# Editing a minibinder against a Bdellovibrio DUF5666 protein

The target is a DUF5666 domain-containing protein from Bdellovibrio.

Target sequence: MKRLVLALAAVSMFHSFPAYAAINTANIIQVQATVVSVDQKSRKIVLKTDSGEEVAVVAGDEVRNFAQIKKGDVLKVDYQESLAWDIKKGGGAPVAMSESTEMDEAQPGQKPAARMVNQVTATGTVIKVNSKAQAITVKGPERTIVLQVPKPDVLKSIKVGDQIQASYTEAMAVSVESVKK

Starting binder: SSSDSFKERMKEAMRLVREYRKELKKLEEEEEEGEDGEEELEEKRKELKLKLLAAIARYYFGQ

Predicted starting complex, target first:
């Protein structure tokens, strides 16, 4: 049997570019709620937050492991994103984008759990350098974005026409876990 | 296939988390501008958190 493996922390360990002082941003959202009631016939769940607010939801038939949810279980949502990028000075690289998505679900008989990891790697061209905002505007294959460049020496080395290679990773895990005791 | 529906629901849940973070940051900026009371801001944070959890549960559980 395979077990669901939550690998959110491992994703953040691979985005460093020390020689370029690349921008690495990591944003983490963690929220949870306790199951205060569950009705297996109607598939209705009442969740309660740490602050005492309650919300009711009805689970669709697609939730295969619904029978494993018990009163007192905790729904956890863990979300993490990271962006790493650097400058490519050679020029001439094609503007390219690649995406990958990995997704895992808990096996039948386990409590509900799922994770999703998106990774986007793209090359873009600098179209504006804003020294006051310490930012650059980069035209990518599908959109234009603004990147913060907090180190002045790195910002000074960037010119309009330079290429940026960026790797963006976004991961989320949603799980229902029993509370010990 | 049925896995595509679950994948689409998980992608929407990720988008909702991004929007939650954006709105939370906006509230923090309004607090620094400085006329809202601390209790009013705390109630708004609680409402945002509840909206996020309800929305994620709806999309994760497939309602």
């Amino acid at each position: 049997m395979k077990r669901l493996v939550l690998a959110l922390a491992a994703v953040s360990m691979f985005h460093s570019f020390p020689a370029y002082a690349a921008i690495n941003t990591a944003n983490i959202i963690q929220v949870q709620a306790t199951v205060v009631s569950v009705d297996q016939k109607s598939r209705k769940i009442v969740l309660k937050t740490d602050s005492g607010e309650e919300v009711a939801v009805v689970a669709g038939d697609e939730v295969r492991n619904f029978a494993q949810i018990k009163k007192g279980d905790v729904l956890k949502v863990d979300y993490q994103e990271s962006l790493a990028w650097d400058i490519k000075k050679g020029g001439g690289a094609p503007v390219a984008m690649s995406e990958s998505t990995e997704m895992d679900e808990a096996q039948p008989g386990q409590k509900p759990a799922a994770r999703m990891v998106n990774q986007v790697t793209a090359t873009g061209t600098v179209i504006k350098v804003n020294s006051k905002a310490q930012a650059i505007t980069v035209k990518g294959p599908e959109r234009t974005i603004v990147l913060q460049v907090p180190k002045p020496d790195v910002l000074k080395s960037i010119k309009v026409g330079d290429q940026i290679q960026a790797s963006y990773t976004e991961a989320m895990a949603v799980s229902v876990e029993s509370v010990k005791k | 296939s049925s896995s595509d529906s679950f994948k689409e629901r998980m992608k929407e849940a990720m988008r909702l988390v991004r929007e939650y973070r954006k709105e939370l940051k906006k509230l923090e900026e309004e607090e620094e501008e400085g006329e809202d009371g601390e209790e009013e801001l705390e109630e708004k944070r609680k409402e945002l958190k509840l909206k996020l959890l309800a929305a994620i549960a709806r999309y994760y559980f497939g309602q």

All structures and binding outcomes here are computational predictions, and none has been measured.

## Trial 1

Problem: The binder's first helix takes A13→G and M14→E, and its second takes A57→R. A13 touches target M172, M14 lies against target M116 and E170 through M172, and A57 meets target V57. How does this compare with the start?

Solution: It ranks far worse, so the start remains the running best. No reliable pose emerges. Glycine may loosen the helix, and the new charges may suit their largely nonpolar surroundings poorly, but the effects cannot be separated.

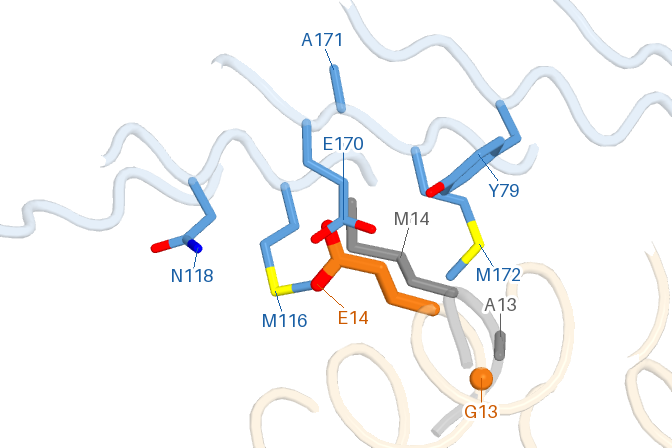
M14→E and A13→G near target M116, E170 and M172, with old side chains gray, new ones orange and target residues blue. The close-ups each come from a single predicted structure, whose polar contacts are dashed; some don't hold up in repeat predictions, and the text doesn't count them.

## Trial 2

Problem: Binder Y20, in the first helix, rests on target I29. What does Y20→S do?

Solution: The edit is predicted to be harmless, but is not kept. Serine makes no lasting contact, while binder V17 replaces A13 against target M172. The ring's contact with I29 appears dispensable.

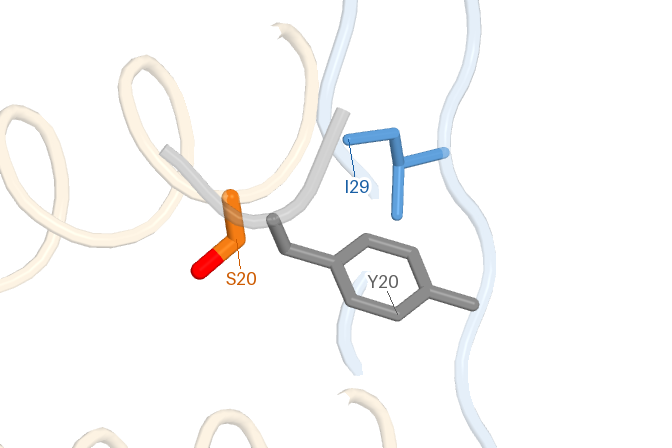
Y20→S beside target I29.

## Trial 3

Problem: Binder Y60, in the second helix, touches target P112 and V174 and hydrogen-bonds to the backbone of target A113. Binder G62, in the following loop, grazes target G60 and E62. What follows from Y60→F with G62→Q?

Solution: The pair brings a predicted gain and becomes the running best. F60 gives up the hydrogen bond and sits against target L75, P112, A113 and V174, while Q62 only brushes target V58 and G60. This nonpolar patch may prefer a ring without a hydroxyl, though neither edit is tested alone.

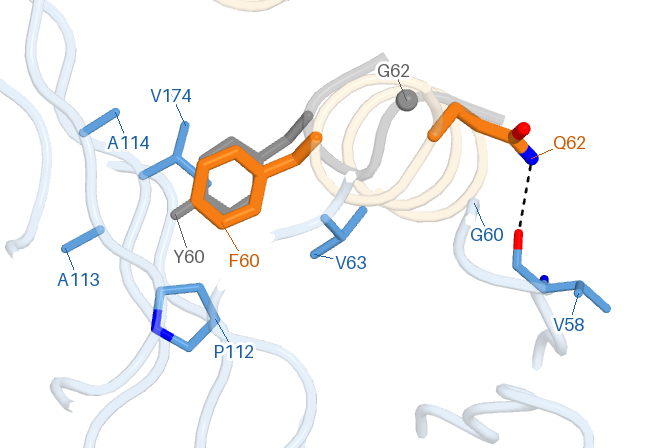
Y60→F and G62→Q with target V58, G60, P112, A113 and V174.

## Trial 4

Problem: Early in the first helix, binder F6 lies across target strand residues M103, E105 and A114. How does F6→L fare?

Solution: It ranks better and is carried forward. Leucine keeps the same partners, and binder M10 now reaches target V174. A smaller hydrophobic side chain may let the helix settle more comfortably on the strands.

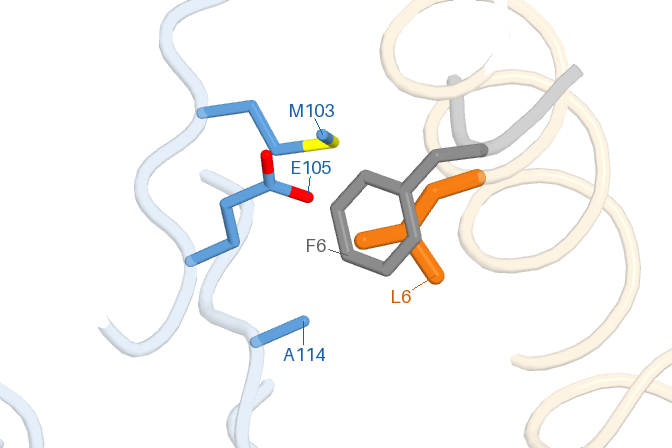
F6→L against target M103, E105 and A114.

## Trial 5

Problem: In the binder's first helix, K11 touches target M116, M14 touches target M116 and E170 through M172, and R21 forms a salt bridge with target E81. What comes of K11→F, M14→F and R21→L?

Solution: This is a poorer predicted binder, and it is dropped. F11 adds target T101 and N118, F14 adds target Y79, and L21 trades the salt bridge for target N27 and I29. Meanwhile, binder Y20, L52 and L53 all lose target V31. The combination may disturb neighboring packing, with no single edit clearly responsible.

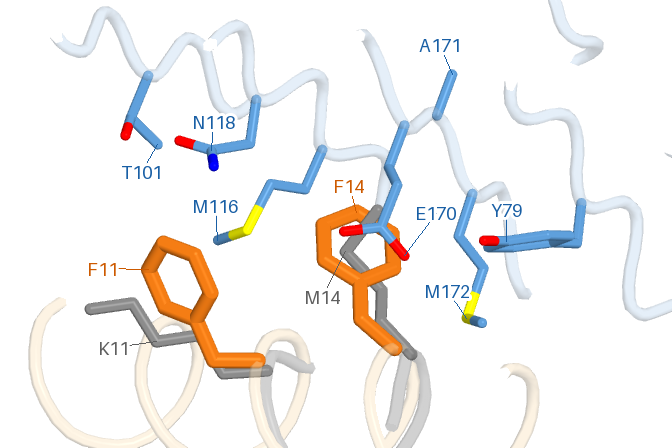
M14→F and K11→F among target Y79, T101, M116, N118 and M172.

## Trial 6

Problem: Binder F61, ending the second helix, nestles among target I45, A59, V63, I69, P112 and V176. Its backbone hydrogen-bonds to that of target G60. What is the effect of F61→Y?

Solution: The edit is predicted to be harmful, and the running best stands. Tyrosine keeps the backbone bond, but its packing shrinks to target A59 and V63. The likely difficulty is fitting a polar hydroxyl into a hydrophobic pocket.

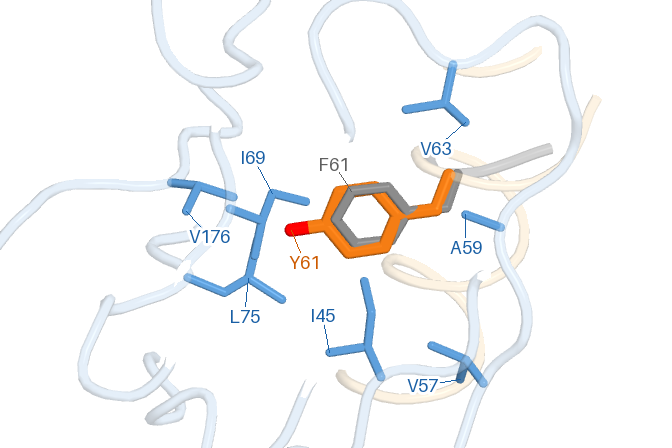
F61→Y with target I45, A59, V63, I69 and V176.

## Trial 7

Problem: On the binder's second helix, A54 meets target V55, and F60 contacts target P112, A113 and V174. Where do A54→K and F60→L leave the design?

Solution: It ranks worse, and both edits are discarded. K54 still touches target V55, but L60 retains only target V174. Leucine probably covers this patch less well than a flat ring, although the lysine could also contribute.

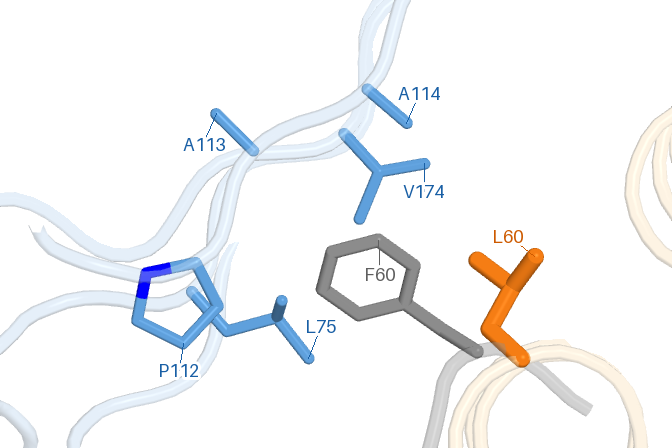
F60→L near target L75, P112, A113 and V174.

## Trial 8

Problem: Binder M14 sits on target M116 and E170 through M172. In the second helix, K46 touches target S51, and L53 touches target V31, Q32 and T49. How do M14→Y, K46→N and L53→N rank together?

Solution: The predicted loss is large, and nothing is kept. Without a trustworthy pose, contacts cannot explain it. One possibility is that polar asparagine at 53 removes hydrophobic support from the second helix, but the other edits may matter too.

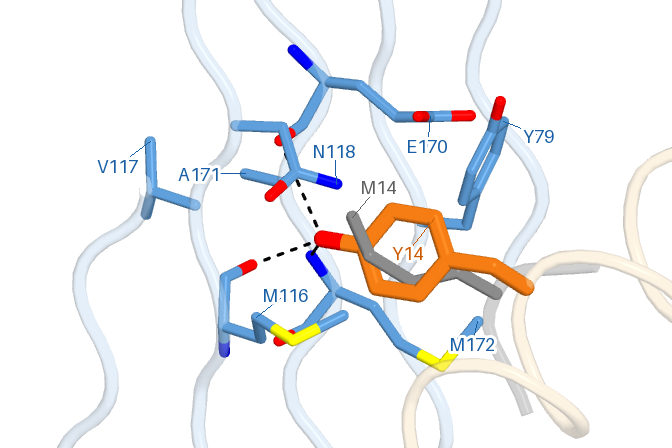
M14→Y beside target Y79, M116, E170 and M172.

## Trial 9

Problem: Binder R18, in the first helix, makes a salt bridge with target E170, while the binder's terminal Q63 has no stable partner. What happens with R18→Y and Q63→H?

Solution: The pair ranks worse and is set aside. Y18 only skims target Y79, E81 and Y168, and H63 gains a backbone hydrogen bond to target E62. Losing the charge pair plausibly costs more than a bond at the chain's end returns.

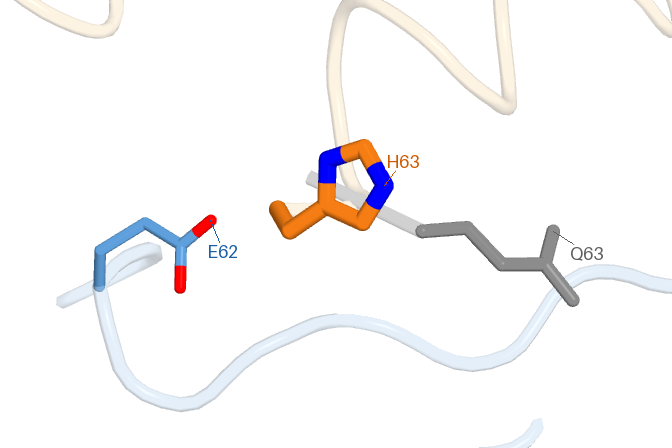
Q63→H near target E62, with the old binder laid onto the new pose.

## Trial 10

Problem: Binder V17, in the first helix, leans on target I29 and Y79. Does V17→A change the ranking?

Solution: The ranking is about level, and the running best keeps valine. Alanine holds on to target Y79 but loses I29, suggesting that a small nonpolar side chain is enough here.

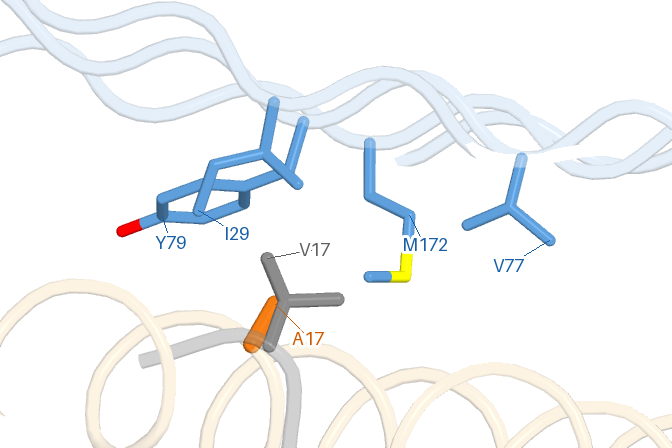
V17→A with target I29, V77, Y79 and M172.

## Trial 11

Problem: Along the binder's second helix, L53 contacts target V31, Q32 and T49, A57 contacts target V57, and F61 occupies the pocket around target I45, V63 and I69. What results from L53→A, A57→G and F61→H?

Solution: The result is a far poorer predicted binder, which is not retained. The pose shifts, all three new residues make only glancing contact, and the backbone bond to target G60 disappears. Stripping so much hydrophobic surface from one helix face probably unseats it, and glycine may also weaken the helix.

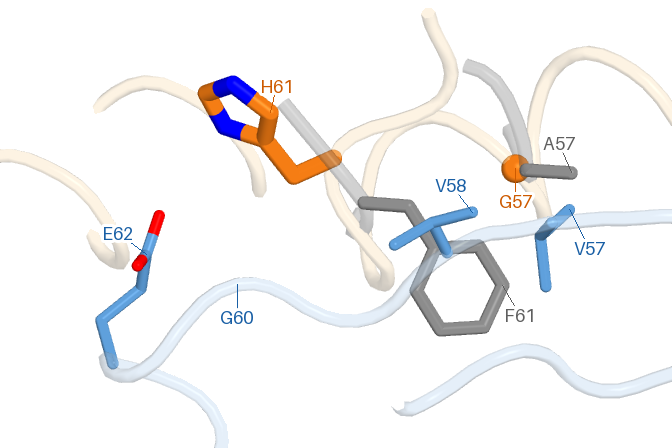
F61→H and A57→G near target V57, V58, G60 and E62, with the old binder laid onto the new pose.

## Trial 12

Problem: Binder R21 pairs with target E81, and binder L53 rests on target V31, Q32 and T49. How does the design respond to R21→L with L53→I?

Solution: It ranks about the same, and neither edit is adopted. L21 lies against target N27 and I29, and I53 against target V31, A33 and T49. Isoleucine preserves the hydrophobic bulk at 53, while new packing at 21 may offset the missing salt bridge.

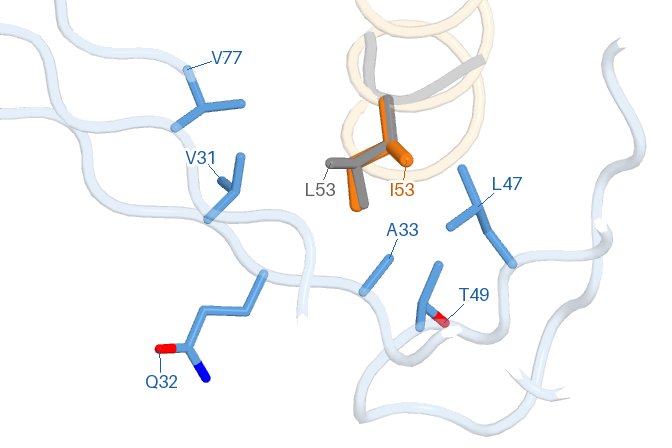
L53→I among target V31, Q32, A33 and T49.

## Trial 13

Problem: In the binder's first helix, K7 touches target T101, M103 and M116, and A13 touches target M172. Binder F61 fills its hydrophobic pocket beside target A59. What do K7→R, A13→M and F61→L do?

Solution: Together they are predicted to be helpful, and all three enter the running best. R7 touches target M103 and M116, and M13 stays on target M172. L61 keeps only target A59 and the backbone bond to target G60.

These sparser contacts do not explain the gain, and no edit can be credited alone. Methionine may fill the space beside target M172 better than alanine, and leucine, unlike tyrosine or histidine, keeps position 61 nonpolar.

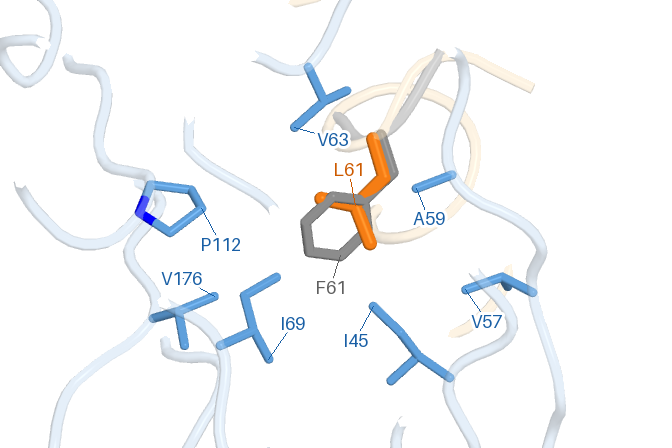
F61→L with target I45, A59, V63, I69 and V176.

## Trial 14

Problem: Binder M14 contacts target M116 and E170 through M172, and binder R21 contacts target N27 and E81. Binder E47, in the second helix, has no consistent partner. How do M14→F, R21→L and E47→K compare with the running best?

Solution: They are predicted to be neutral and are not carried forward. F14 adds target Y79, L21 meets target N27, I29 and Y79, and K47 remains free. The edits at 14 and 21 also appear in trial 5, so that loss seems to depend on the accompanying residues.

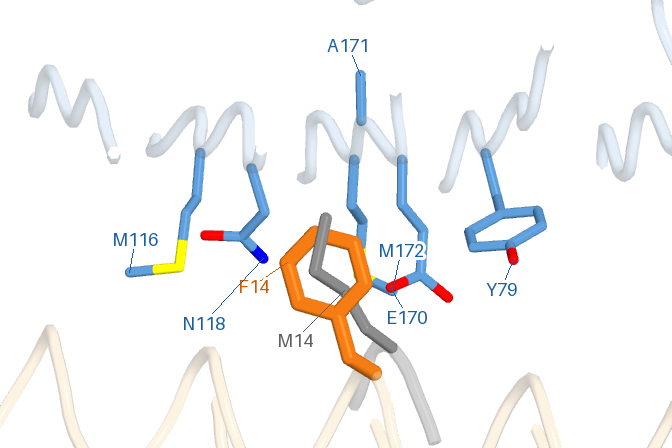
M14→F beside target Y79, M116, E170 and M172.

## Trial 15

Problem: Binder K11 lies against target M116. What does K11→F do on its own?

Solution: There is no clear predicted gain or loss, so lysine stays. The ring keeps target M116 and adds N118. Lysine's hydrocarbon stem may already supply the packing that matters. Each edit of trial 5 is thus tolerated in another setting, which points to their combination or that earlier binder as the source of the loss.

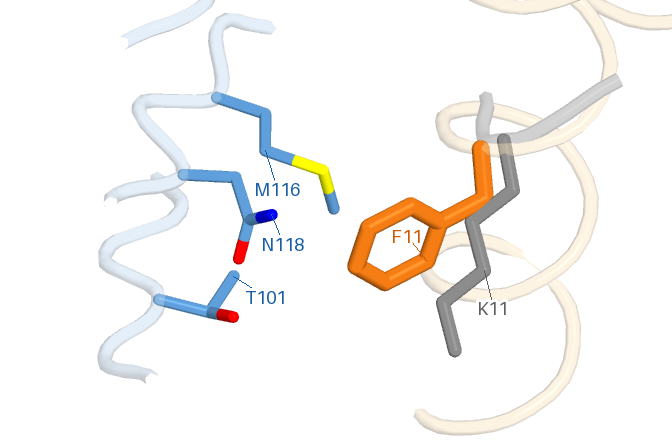
K11→F near target T101, M116 and N118.

## Trial 16

Problem: Binder S3, at the start of the first helix, only grazes target M103. How does S3→Q rank?

Solution: It roughly ties with the running best, which is unchanged. The longer glutamine packs against target M103, but a contact at the rim of the interface apparently adds little.

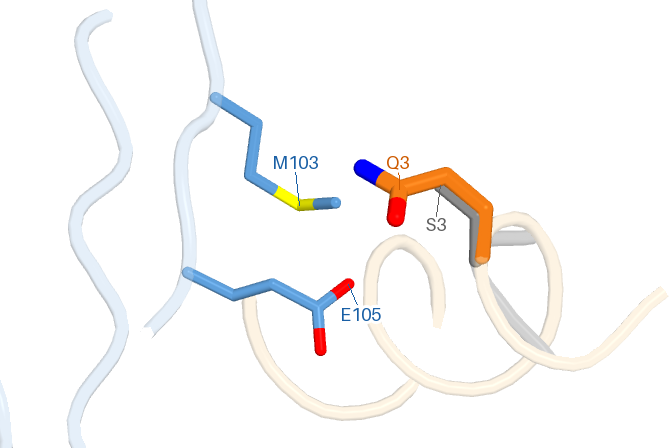
S3→Q beside target M103 and E105.

## What the predictions favor

The overall best comes from trial 13 and ranks far better than the start, with a confidently predicted interface. It carries F6→L, K7→R, A13→M, Y60→F, F61→L and G62→Q.

Final binder: SSSDSLRERMKEMMRLVREYRKELKKLEEEEEEGEDGEEELEEKRKELKLKLLAAIARYFLQQ

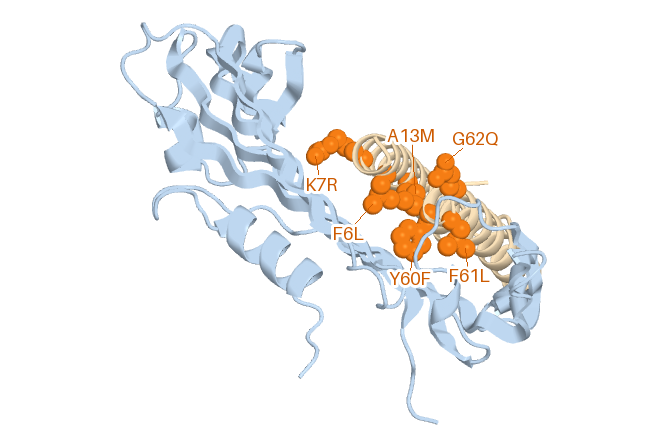
The final complex, with the target pale blue, the binder pale orange and side chains that differ from the start as orange spheres.

The predictions favor two helices laying a mostly hydrophobic face on the target's strands. On the first, leucine is preferred to phenylalanine at 6, and methionines at 10, 13 and 14 gather around target M172. Arginine at 18 seems worth keeping opposite target E170, whereas binder positions 3, 11, 17, 20 and 21 tolerate change.

On the second helix, they favor leucine or isoleucine at 53 near target V31, alanine retained at 57, phenylalanine at 60 against target P112 and V174, and leucine or phenylalanine at 61, with its backbone bonded to target G60.

The clearest thing to avoid is a hydroxyl on the ring at 61. Less certainly, because these edits come in groups, the predictions disfavor glycine at 13 or 57, charge at 14 or 57, a small or polar residue at 53, leucine at 60 and histidine at 61.